Sequence changes in a nanobody against a bacterial helix-turn-helix regulator

The target was a bacterial helix-turn-helix transcriptional regulator, or possibly one domain of it. The site was a largely helical surface, with adjoining loops, that mixed charged and hydrophobic side chains. All structures were modeled, and the effects on binding are estimates that have not been tested by experiment.

Target sequence: MIVANTKLLKTERVKRGLSKTDLAKKLGVNHSVIVRVEQAKGTSPRTAKAICDFFNLPFEELFTIVEQPSGR

Starting nanobody (VHH) sequence: QVQLVESGGGLVQAGGSLRLSCAASGFTISDSNPAWYRQAPGKEREWVAAISSDGGTTRYADSVKGRFTISRDNAKNTVYLQMNSLKPEDTAVYYCNVNGFYESGGFRHYWGQGTQVTVSA

This is the structural model for those sequences.
């Protein structure tokens, strides 16, 4: 599961003066995609790459790959 | 047409300093998120540093943190990399990268030709 560094991502977005809607428009994705990413609800490799390319940051700065706990 | 030209590379002894410049033309960097990358012979290109459009946020690879400083001068349409306390392992071709955004959504990266940095022991 690909999970964002939500504190860093929010900070980078806000410092650029972008709402979640603004960022979604620049990435060509639905607003709900950005909401879910900033809530650490996991995301696709395609969405993670688009965010990294937008901020010109490597994957490891913005995302972590985590295993989900058993029992769900 | 977009053109990025890096300069300021050269040969320097370990512990020395260099300042790289990346001058952009045909494109205004004020809304861009510039970054520096480097590529040593036989290795993949690696990310070194990035700076936000307003200059308020900088990020660095762990290997250069504390030694390198990225900056920008939007009036000169130029990005800089100050490299201090250089080590032989910093030897690489350094590339400037700038992203440009399409109004319809999406973006692309522009690359310079690179400038050689060689750090002797």
């Amino acid at each position: 599961m690909i999970v964002a560094n939500t504190k860093l991502l929010k900070t980078e977005r806000v410092k650029r003066g972008l709402s979640k809607t603004d960022l979604a428009k620049k990435l060509g994705v639905n607003h709900s995609v950005i909401v879910r990413v900033e809530q650490a609800k996991g995301t696709s490799p395609r969405t993670a790459k688009a965010i990294c390319d937008f901020f010109n940051l490597p994957f490891e700065e913005l995302f972590t790959i985590v295993e989900q706990p058993s029992g769900r | 047409q977009v053109q990025l030209v890096e300069s300021g590379g050269g040969l320097v002894q370990a512990g020395g300093s260099l300042r790289l410049s990346c001058a952009a033309s045909g494109f205004t960097i004020s809304d861009s998120n510039p970054a520096w990358y480097r590529q040593a012979p036989g290795k993949e290109r690696e990310w070194v540093a990035a700076i936000s459009s307003d200059g308020g946020t900088t990020r660095y690879a762990d290997s250069v943190k504390g030694r390198f400083t990225i900056s920008r001068d939007n009036a000169k349409n130029t990005v800089y990399l100050q490299m201090n306390s250089l080590k032989p392992e910093d030897t690489a071709v350094y590339y400037c990268n700038v992203n440009g955004f399409y109004e319809s959504g999406g973006f692309r990266h522009y690359w310079g030709q690179g400038t050689q940095v060689t750090v002797s022991a």

Residues are numbered sequentially along each chain, without an antibody numbering scheme. At the start, the binder's Asn33, Tyr37, Trp47 and Asn97 hydrogen-bonded to target Asn56, while CDR3, the third antigen-binding loop, lay against target Asp53 and Phe54. Every change was made in the binder, and each variant was built on and compared with the best design so far, called the template.

Variant 1. Alanine was put in place of Pro34 (CDR1), tyrosine in place of Gly105 and serine in place of His109 (both CDR3). Pro34 had grazed target Asn56, Gly105 had no steady contact, and His109 had hydrogen-bonded to the backbone of target Asp53. Predicted binding was weaker, and the template was kept. No reliable pose emerged. Serine may have been too short to reach Asp53, but the three effects could not be separated.

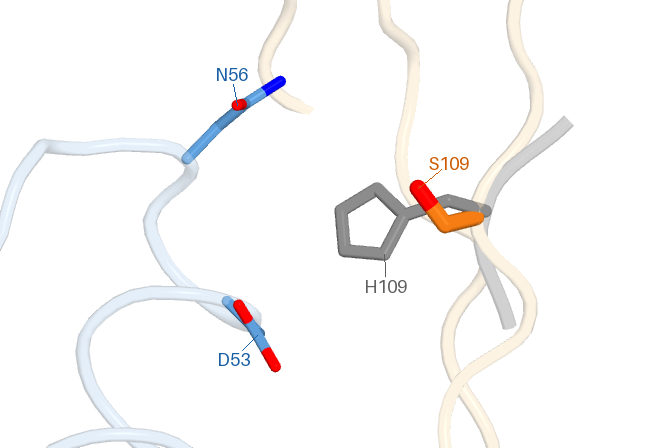
Serine in place of His109 near target Asp53 and Asn56, with the old side chain gray, the new one orange and target residues blue. These views use one predicted model apiece and draw its polar contacts as dashes; some don't hold up in repeat predictions, and the text doesn't count them.

Variant 2. The only change was aspartate in place of Asn99, a CDR3 residue hydrogen-bonded to the backbone of target Phe54. It was predicted to destabilize the complex and was dropped. The model gave no dependable pose. Aspartate lacks asparagine's hydrogen-bond donor, and its negative charge was probably unwelcome near target Asp53.

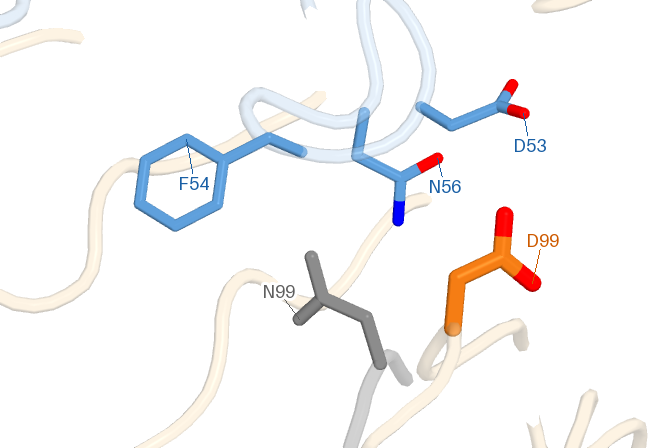
Aspartate in place of Asn99, overlaid on the template's pose, with target Asp53, Phe54 and Asn56.

Variant 3. Aspartate in place of Asn99 was paired with leucine in place of Gly106 (CDR3), which had brushed target Lys26. The pair was predicted to diminish binding, leaving the template unchanged. The pose was again uncertain. Since the aspartate was unfavorable alone, little could be learned about the leucine.

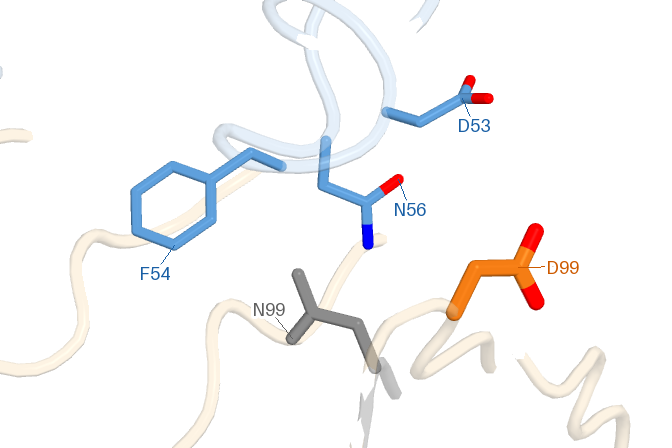
Aspartate in place of Asn99 beside target Asp53, Phe54 and Asn56, superimposed on the template's pose.

Variant 4. This variant had alanine in place of Pro34, threonine in place of Ala50 (CDR2) and leucine in place of Phe107 (CDR3). Pro34 had lightly touched target Asn56, the binder's Ala50 had grazed target Asn56 and Leu57, and Phe107 had rested on target Asp53 and Phe54. Predicted binding was stronger, and this became the template. Thr50 packed against Asn56 and Leu57 and hydrogen-bonded to the Asn56 backbone, while Ala34 and Leu107 kept their predecessors' contacts. The binder's Asn33 gained a bond to the backbone of target Phe55, and Asn99 lost its bond to Phe54. Threonine's hydroxyl and methyl plausibly suited this partly polar spot, although its contribution was not isolated.

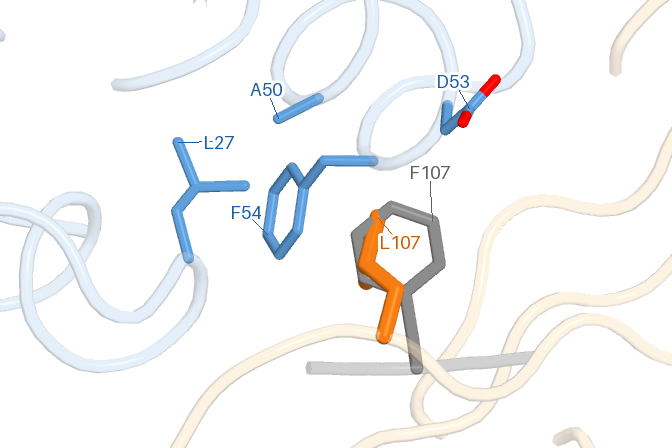
Leucine in place of Phe107, with target Leu27, Ala50, Asp53 and Phe54.

Variant 5. Phenylalanine was restored in place of Leu107, which had packed against target Asp53 and Phe54. The reversal was predicted to diminish binding, so leucine stayed. The ring touched the same two residues, and Asn99 recovered its bond to the Phe54 backbone. Leucine apparently suited this version of the loop better, for reasons the contacts did not reveal.

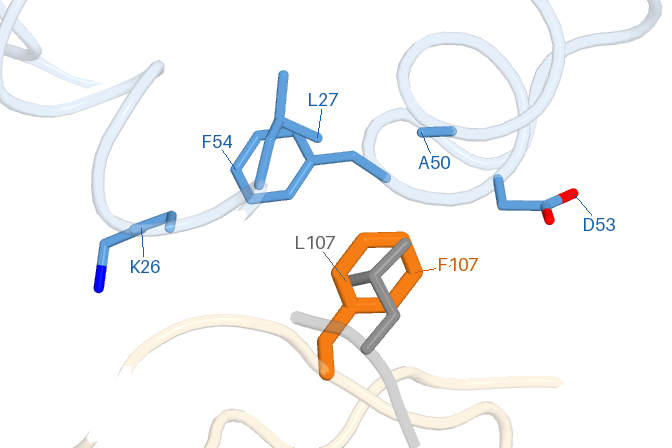
Phenylalanine in place of Leu107 near target Lys26, Leu27, Asp53 and Phe54.

Variant 6. Leucine was introduced in place of both Asp31 (CDR1) and Gly105, with serine in place of Ala35 (CDR1). The Asp31 backbone had hydrogen-bonded to target Arg16, Ala35 had packed against target Asn56, and Gly105 had skimmed target Lys25, Lys26 and Gly28. Predicted binding was much weaker, and the changes were discarded. No credible pose was found. Removing an acid near Arg16 or crowding Asn56 could each have contributed.

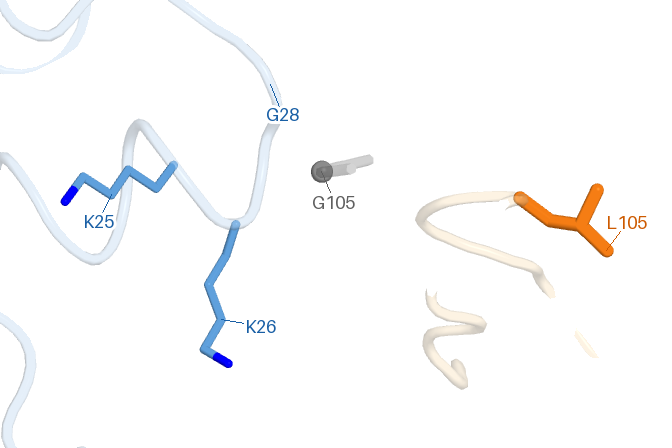
Leucine in place of Gly105, overlaid on the template's pose, with target Lys25, Lys26 and Gly28.

Variant 7. CDR3 received lysine in place of Phe101, tyrosine in place of Gly105 and phenylalanine in place of Leu107. On the target, Phe101 had contacted Lys26 and Phe54, Gly105 had skimmed Lys25, Lys26 and Gly28, and Leu107 had contacted Asp53 and Phe54. The combination was predicted to stabilize the complex and was adopted. Lys101 and Tyr105 made no steady contacts, but Phe107 now covered target Lys26 and Leu27 as well as Asp53 and Phe54. The binder's Tyr102 reached Leu27, Asn33 and Asn99 bonded to the Phe54 backbone, and bonds from Asn33 to Phe55 and from Gly106 to Lys26 disappeared. Given variant 5, the value of Phe107 seemed to depend on its neighbors, perhaps because removing the ring at 101 gave it room.

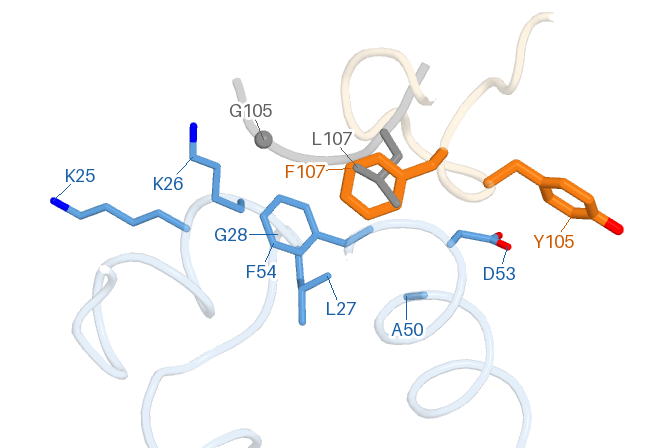
Phenylalanine in place of Leu107 and tyrosine in place of Gly105, with target Lys26, Leu27, Gly28, Asp53 and Phe54.

Variant 8. Histidine was tested in place of Arg59 (CDR2), which had formed a salt bridge with target Glu61 and lain against target Leu8 and Leu57. This was predicted to destabilize the complex severely, and arginine was retained. The binder no longer had a well-defined pose. Shorter and mostly uncharged, histidine probably could neither span the leucines nor pair with the glutamate.

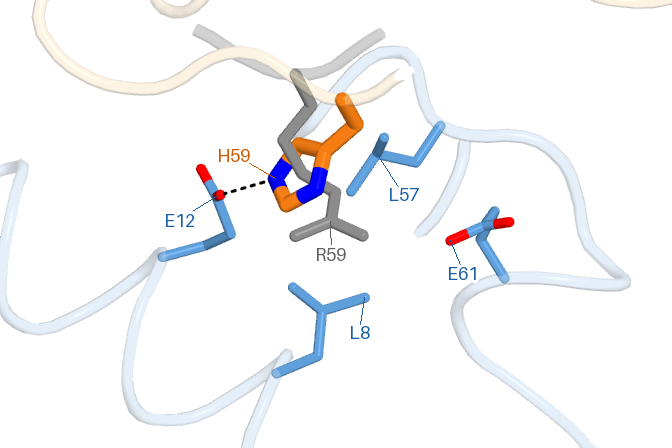
Histidine in place of Arg59, with target Leu8, Glu12, Leu57 and Glu61.

Variant 9. Histidine in place of Arg59 was combined with valine in place of Asn33 (CDR1) and tryptophan in place of Phe107. Asn33 had hydrogen-bonded to target Arg16, Phe54 and Asn56 and packed against Phe55. Arg59 and Phe107 had the contacts just described. Predicted binding was far weaker, and the template stood. No pose could be trusted. The histidine alone could account for this, so the costs of losing Asn33's amide and enlarging the ring at 107 remained unknown.

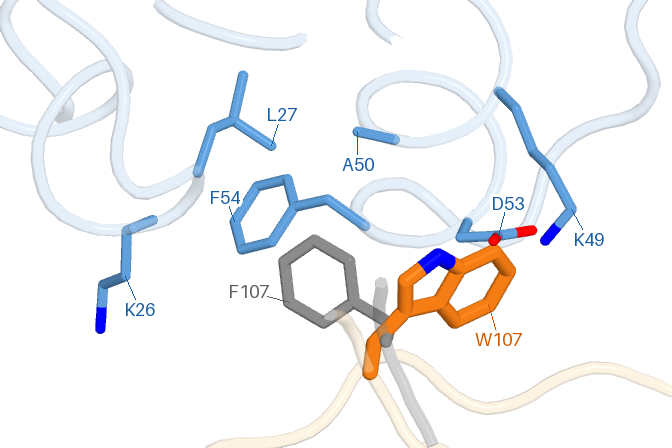
Tryptophan in place of Phe107, superimposed on the template's pose, near target Lys26, Leu27, Asp53 and Phe54.

Variant 10. Arginine was placed in CDR3 in place of Gly100, which had no steady contact with the target. This single change was predicted to boost binding greatly and was carried forward. Arg100 made no steady contact either. However, the binder's Lys101 now packed against target Leu27, Tyr105 met target Gly28, and His109 hydrogen-bonded to target Lys49, while Asn99 lost its bond to Phe54 and Tyr102 left Leu27. The benefit was probably indirect, as replacing a flexible glycine can restrict a loop to a more useful shape.

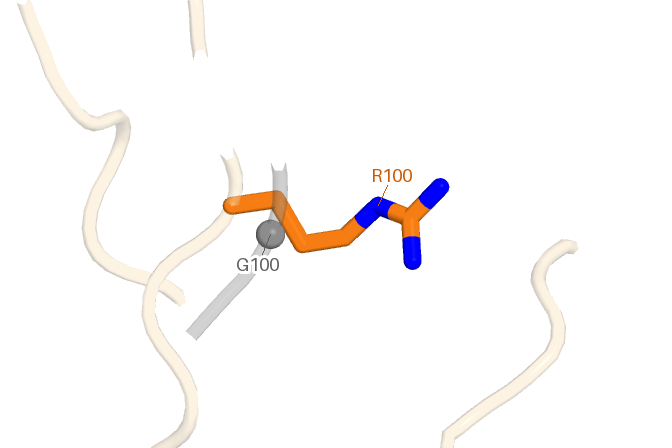
Arginine in place of Gly100, with no target residue close enough to be drawn.

Variant 11. The changes, all in CDR3, were glycine in place of Asn97, phenylalanine in place of Val98 and phenylalanine in place of Tyr105. Asn97 had bonded to target Asn56 through both side chain and backbone, Val98 had grazed that residue, and Tyr105 had lain on target Gly28, Val29 and Arg46. Predicted binding was much weaker, and none was kept. The pose could not be established. Loss of the amide facing Asn56 was a plausible cause, as was the added bulk next to it.

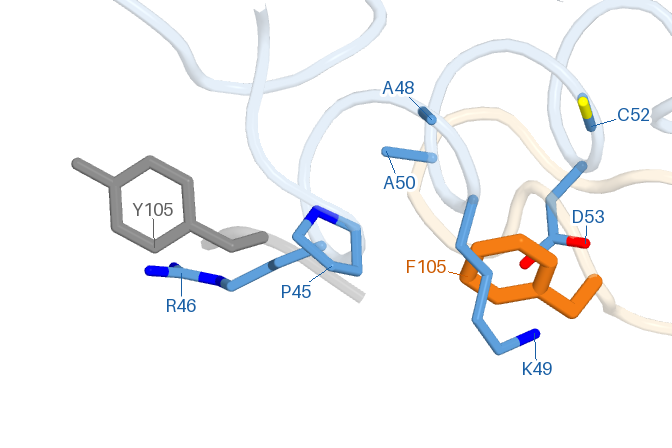
Phenylalanine in place of Tyr105, overlaid on the template's pose, with target Arg46, Lys49, Ala50 and Asp53.

Variant 12. Two starting residues returned, phenylalanine in place of Lys101 and glycine in place of Tyr105. Lys101 had touched target Leu27, and Tyr105 had covered target Gly28, Val29 and Arg46. Together they were predicted to diminish binding sharply, so the template remained. Phe101 packed against target Leu27, Asp53 and Phe54, but Gly105 had no steady partner. The binder's Phe107 lost Leu27, Ser52 lost target Arg16, and Arg59 lost target Glu12. The rings at 101 and 107 may have competed for one surface while the patch under 105 went uncovered.

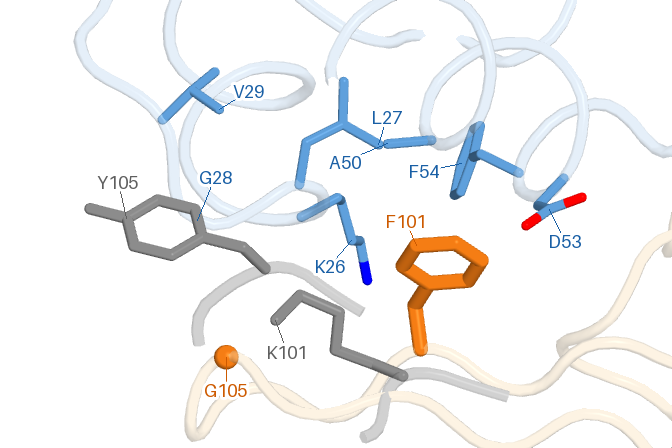
Phenylalanine in place of Lys101 and glycine in place of Tyr105, with target Leu27, Gly28, Val29, Asp53 and Phe54.

Variant 13. This variant carried tyrosine in place of Asn33, proline in place of Thr57 (CDR2) and leucine in place of Ser104 (CDR3). Asn33 had engaged target Arg16 and Phe54 through Asn56. Thr57 had lightly touched target Glu12, Lys15 and Arg16, and Ser104 had brushed target Leu27 and Gly28. The set was predicted to destabilize the complex strongly and was not retained. Modeling yielded no reliable pose. Tyrosine may have been too large for the niche of Asn33, or proline may have distorted CDR2.

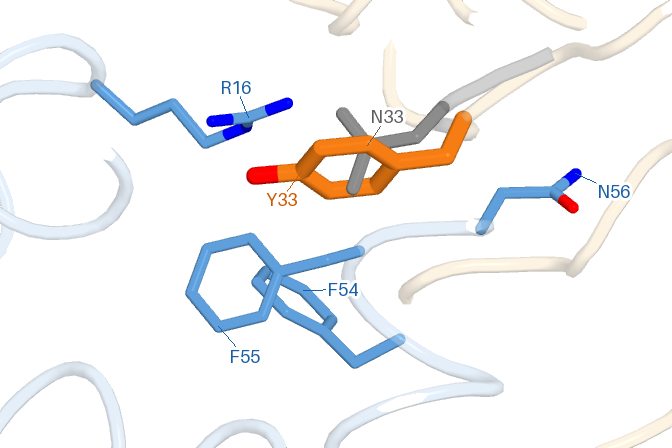
Tyrosine in place of Asn33, superimposed on the template's pose, with target Arg16, Phe54, Phe55 and Asn56.

Variant 14. Asparagine in place of Thr50 accompanied aspartate in place of Thr57 and phenylalanine in place of Tyr105. Thr50 had bonded to the backbone of target Asn56 and packed against Asn56 and Leu57. Thr57 had grazed target Glu12, Lys15 and Arg16, and Tyr105 had covered target Gly28, Val29 and Arg46. Predicted binding was far weaker, and the template was unchanged. The pose was unresolved. Asparagine may have fitted poorly against Leu57, and aspartate may have been repelled by Glu12.

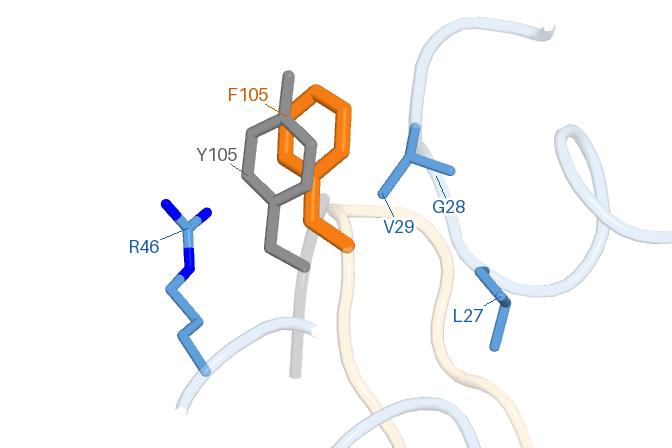
Phenylalanine in place of Tyr105, overlaid on the template's pose, near target Leu27, Gly28, Val29 and Arg46.

Variant 15. Glycine in place of Tyr102 (CDR3) was paired with phenylalanine in place of Tyr105. Tyr102 had no steady contact, whereas Tyr105 had lain on target Gly28, Val29 and Arg46. The pair was predicted to boost binding and became the template. Gly102 also stayed clear of the target, and Phe105 packed against target Val29, Arg46 and Ala50. A ring without a hydroxyl may have settled better on this largely nonpolar patch, or glycine may have eased the loop's turn. The result suggested that the other changes in variants 11 and 14 had caused their losses.

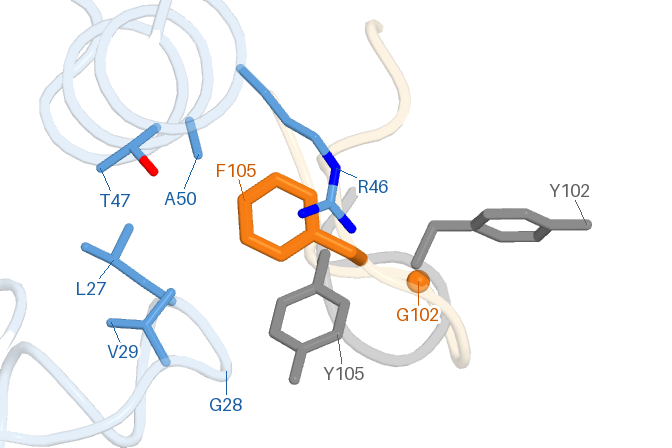
Phenylalanine in place of Tyr105 and glycine in place of Tyr102, with target Gly28, Val29, Arg46 and Ala50.

Variant 16. Glycine was put in place of Arg59, methionine in place of Phe105 and histidine in place of Phe107. On the target, Arg59 had paired with Glu61 and touched Leu8, Glu12 and Leu57. Phe105 had covered Val29, Arg46 and Ala50, and Phe107 had covered Leu27, Ala50, Asp53 and Phe54. The changes were predicted to diminish binding greatly and were dropped. No dependable pose remained. Losing the arginine probably mattered, as in variant 8, and both nonpolar rings were gone too.

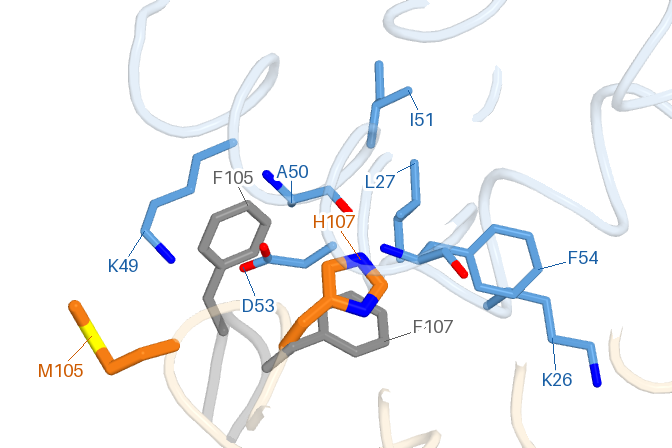
Histidine in place of Phe107 and methionine in place of Phe105, superimposed on the template's pose, with target Leu27, Ala50, Asp53 and Phe54.

Variant 17. Isoleucine in place of Asn97 was tested with tyrosine in place of Phe107. Asn97 had been doubly bonded to target Asn56, and Phe107 had rested on target Leu27, Ala50, Asp53 and Phe54. Predicted binding was much weaker, so both original residues stayed. The model did not settle on a pose. Isoleucine's side chain cannot hydrogen-bond to Asn56, and the tyrosine hydroxyl may have been poorly accommodated.

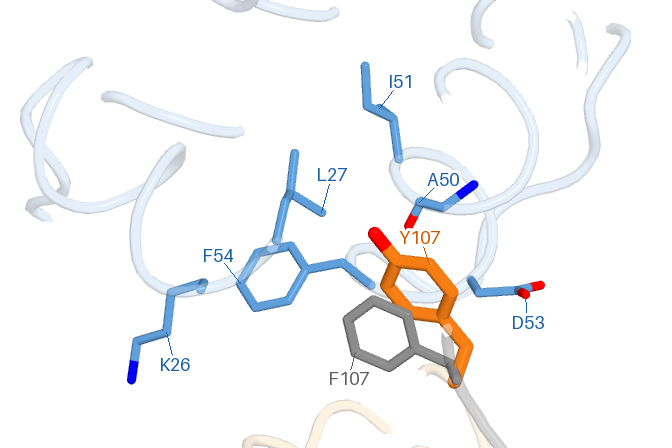
Tyrosine in place of Phe107, overlaid on the template's pose, near target Leu27, Ala50, Asp53 and Phe54.

Variant 18. The changes were histidine in place of Asn33, lysine in place of Ala34 and tryptophan in place of Phe105. Asn33 had bonded to target Arg16, Phe54 and Asn56 and touched Phe55, Ala34 had grazed Asn56, and Phe105 had covered target Val29, Arg46 and Ala50. They were predicted to destabilize the complex markedly and were not adopted. Lys34 and Trp105 kept the earlier contacts. His33 bonded to the target backbone from Phe54 to Asn56, but only packed against Arg16, which instead bonded to the backbone of the binder's Ile29 and Asp31. Ser32 gained contact with Phe54, while Ser52 lost Arg16 and His109 lost its bond to target Lys49. A larger residue at 33 may have displaced CDR1, although the contacts did not clearly explain so large a loss.

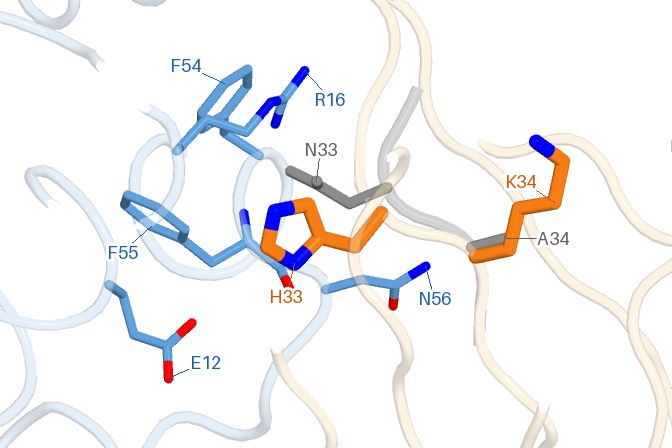
Histidine in place of Asn33 and lysine in place of Ala34, with target Arg16, Phe54, Phe55 and Asn56.

The best design overall was variant 15, with a confidently modeled interface and much stronger predicted binding than the starting nanobody. It differed from the start by Ala34, Thr50, Arg100, Lys101, Gly102 and Phe105.

Final sequence: QVQLVESGGGLVQAGGSLRLSCAASGFTISDSNAAWYRQAPGKEREWVATISSDGGTTRYADSVKGRFTISRDNAKNTVYLQMNSLKPEDTAVYYCNVNRKGESFGFRHYWGQGTQVTVSA

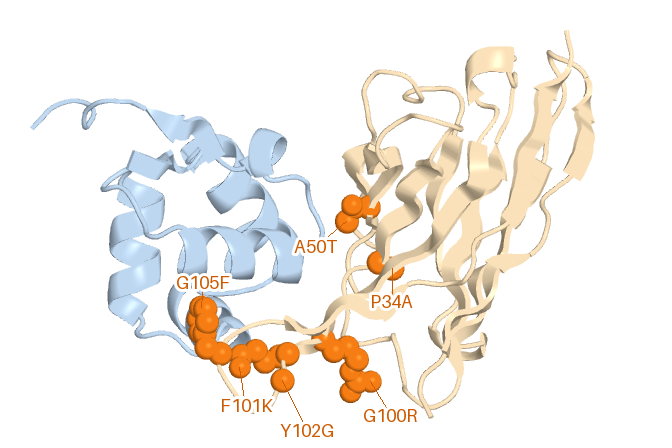
The whole final complex, with the target pale blue, the binder pale orange and side chains that differ from the start as orange spheres.

The predictions favored compact hydrogen-bonding residues around the target's Asp53 to Asn56 stretch. These were the binder's Asn33, which also held target Arg16, Thr50 and Asn97 at target Asn56, and Asn99 and His109 at target Asp53. Beside them, a long cationic side chain at binder position 59 paired with target Glu61, and the framework residue Trp47 covered target Leu57 and Pro58.

In CDR3, the models preferred phenylalanine at 105, against target Val29, Arg46 and Ala50, and at 107, against target Leu27, Ala50, Asp53 and Phe54. Phe107 was favored in the company of Lys101 and a ring at 105, and Arg100 appeared to help by shaping the loop. The clearest things to avoid were an acid at 99, histidine in place of Arg59 and a return to glycine at 100. Replacing Asn33, Thr50 or Asn97, or enlarging the rings at 105 and 107, also accompanied weaker predicted binding, but only in combination with other changes.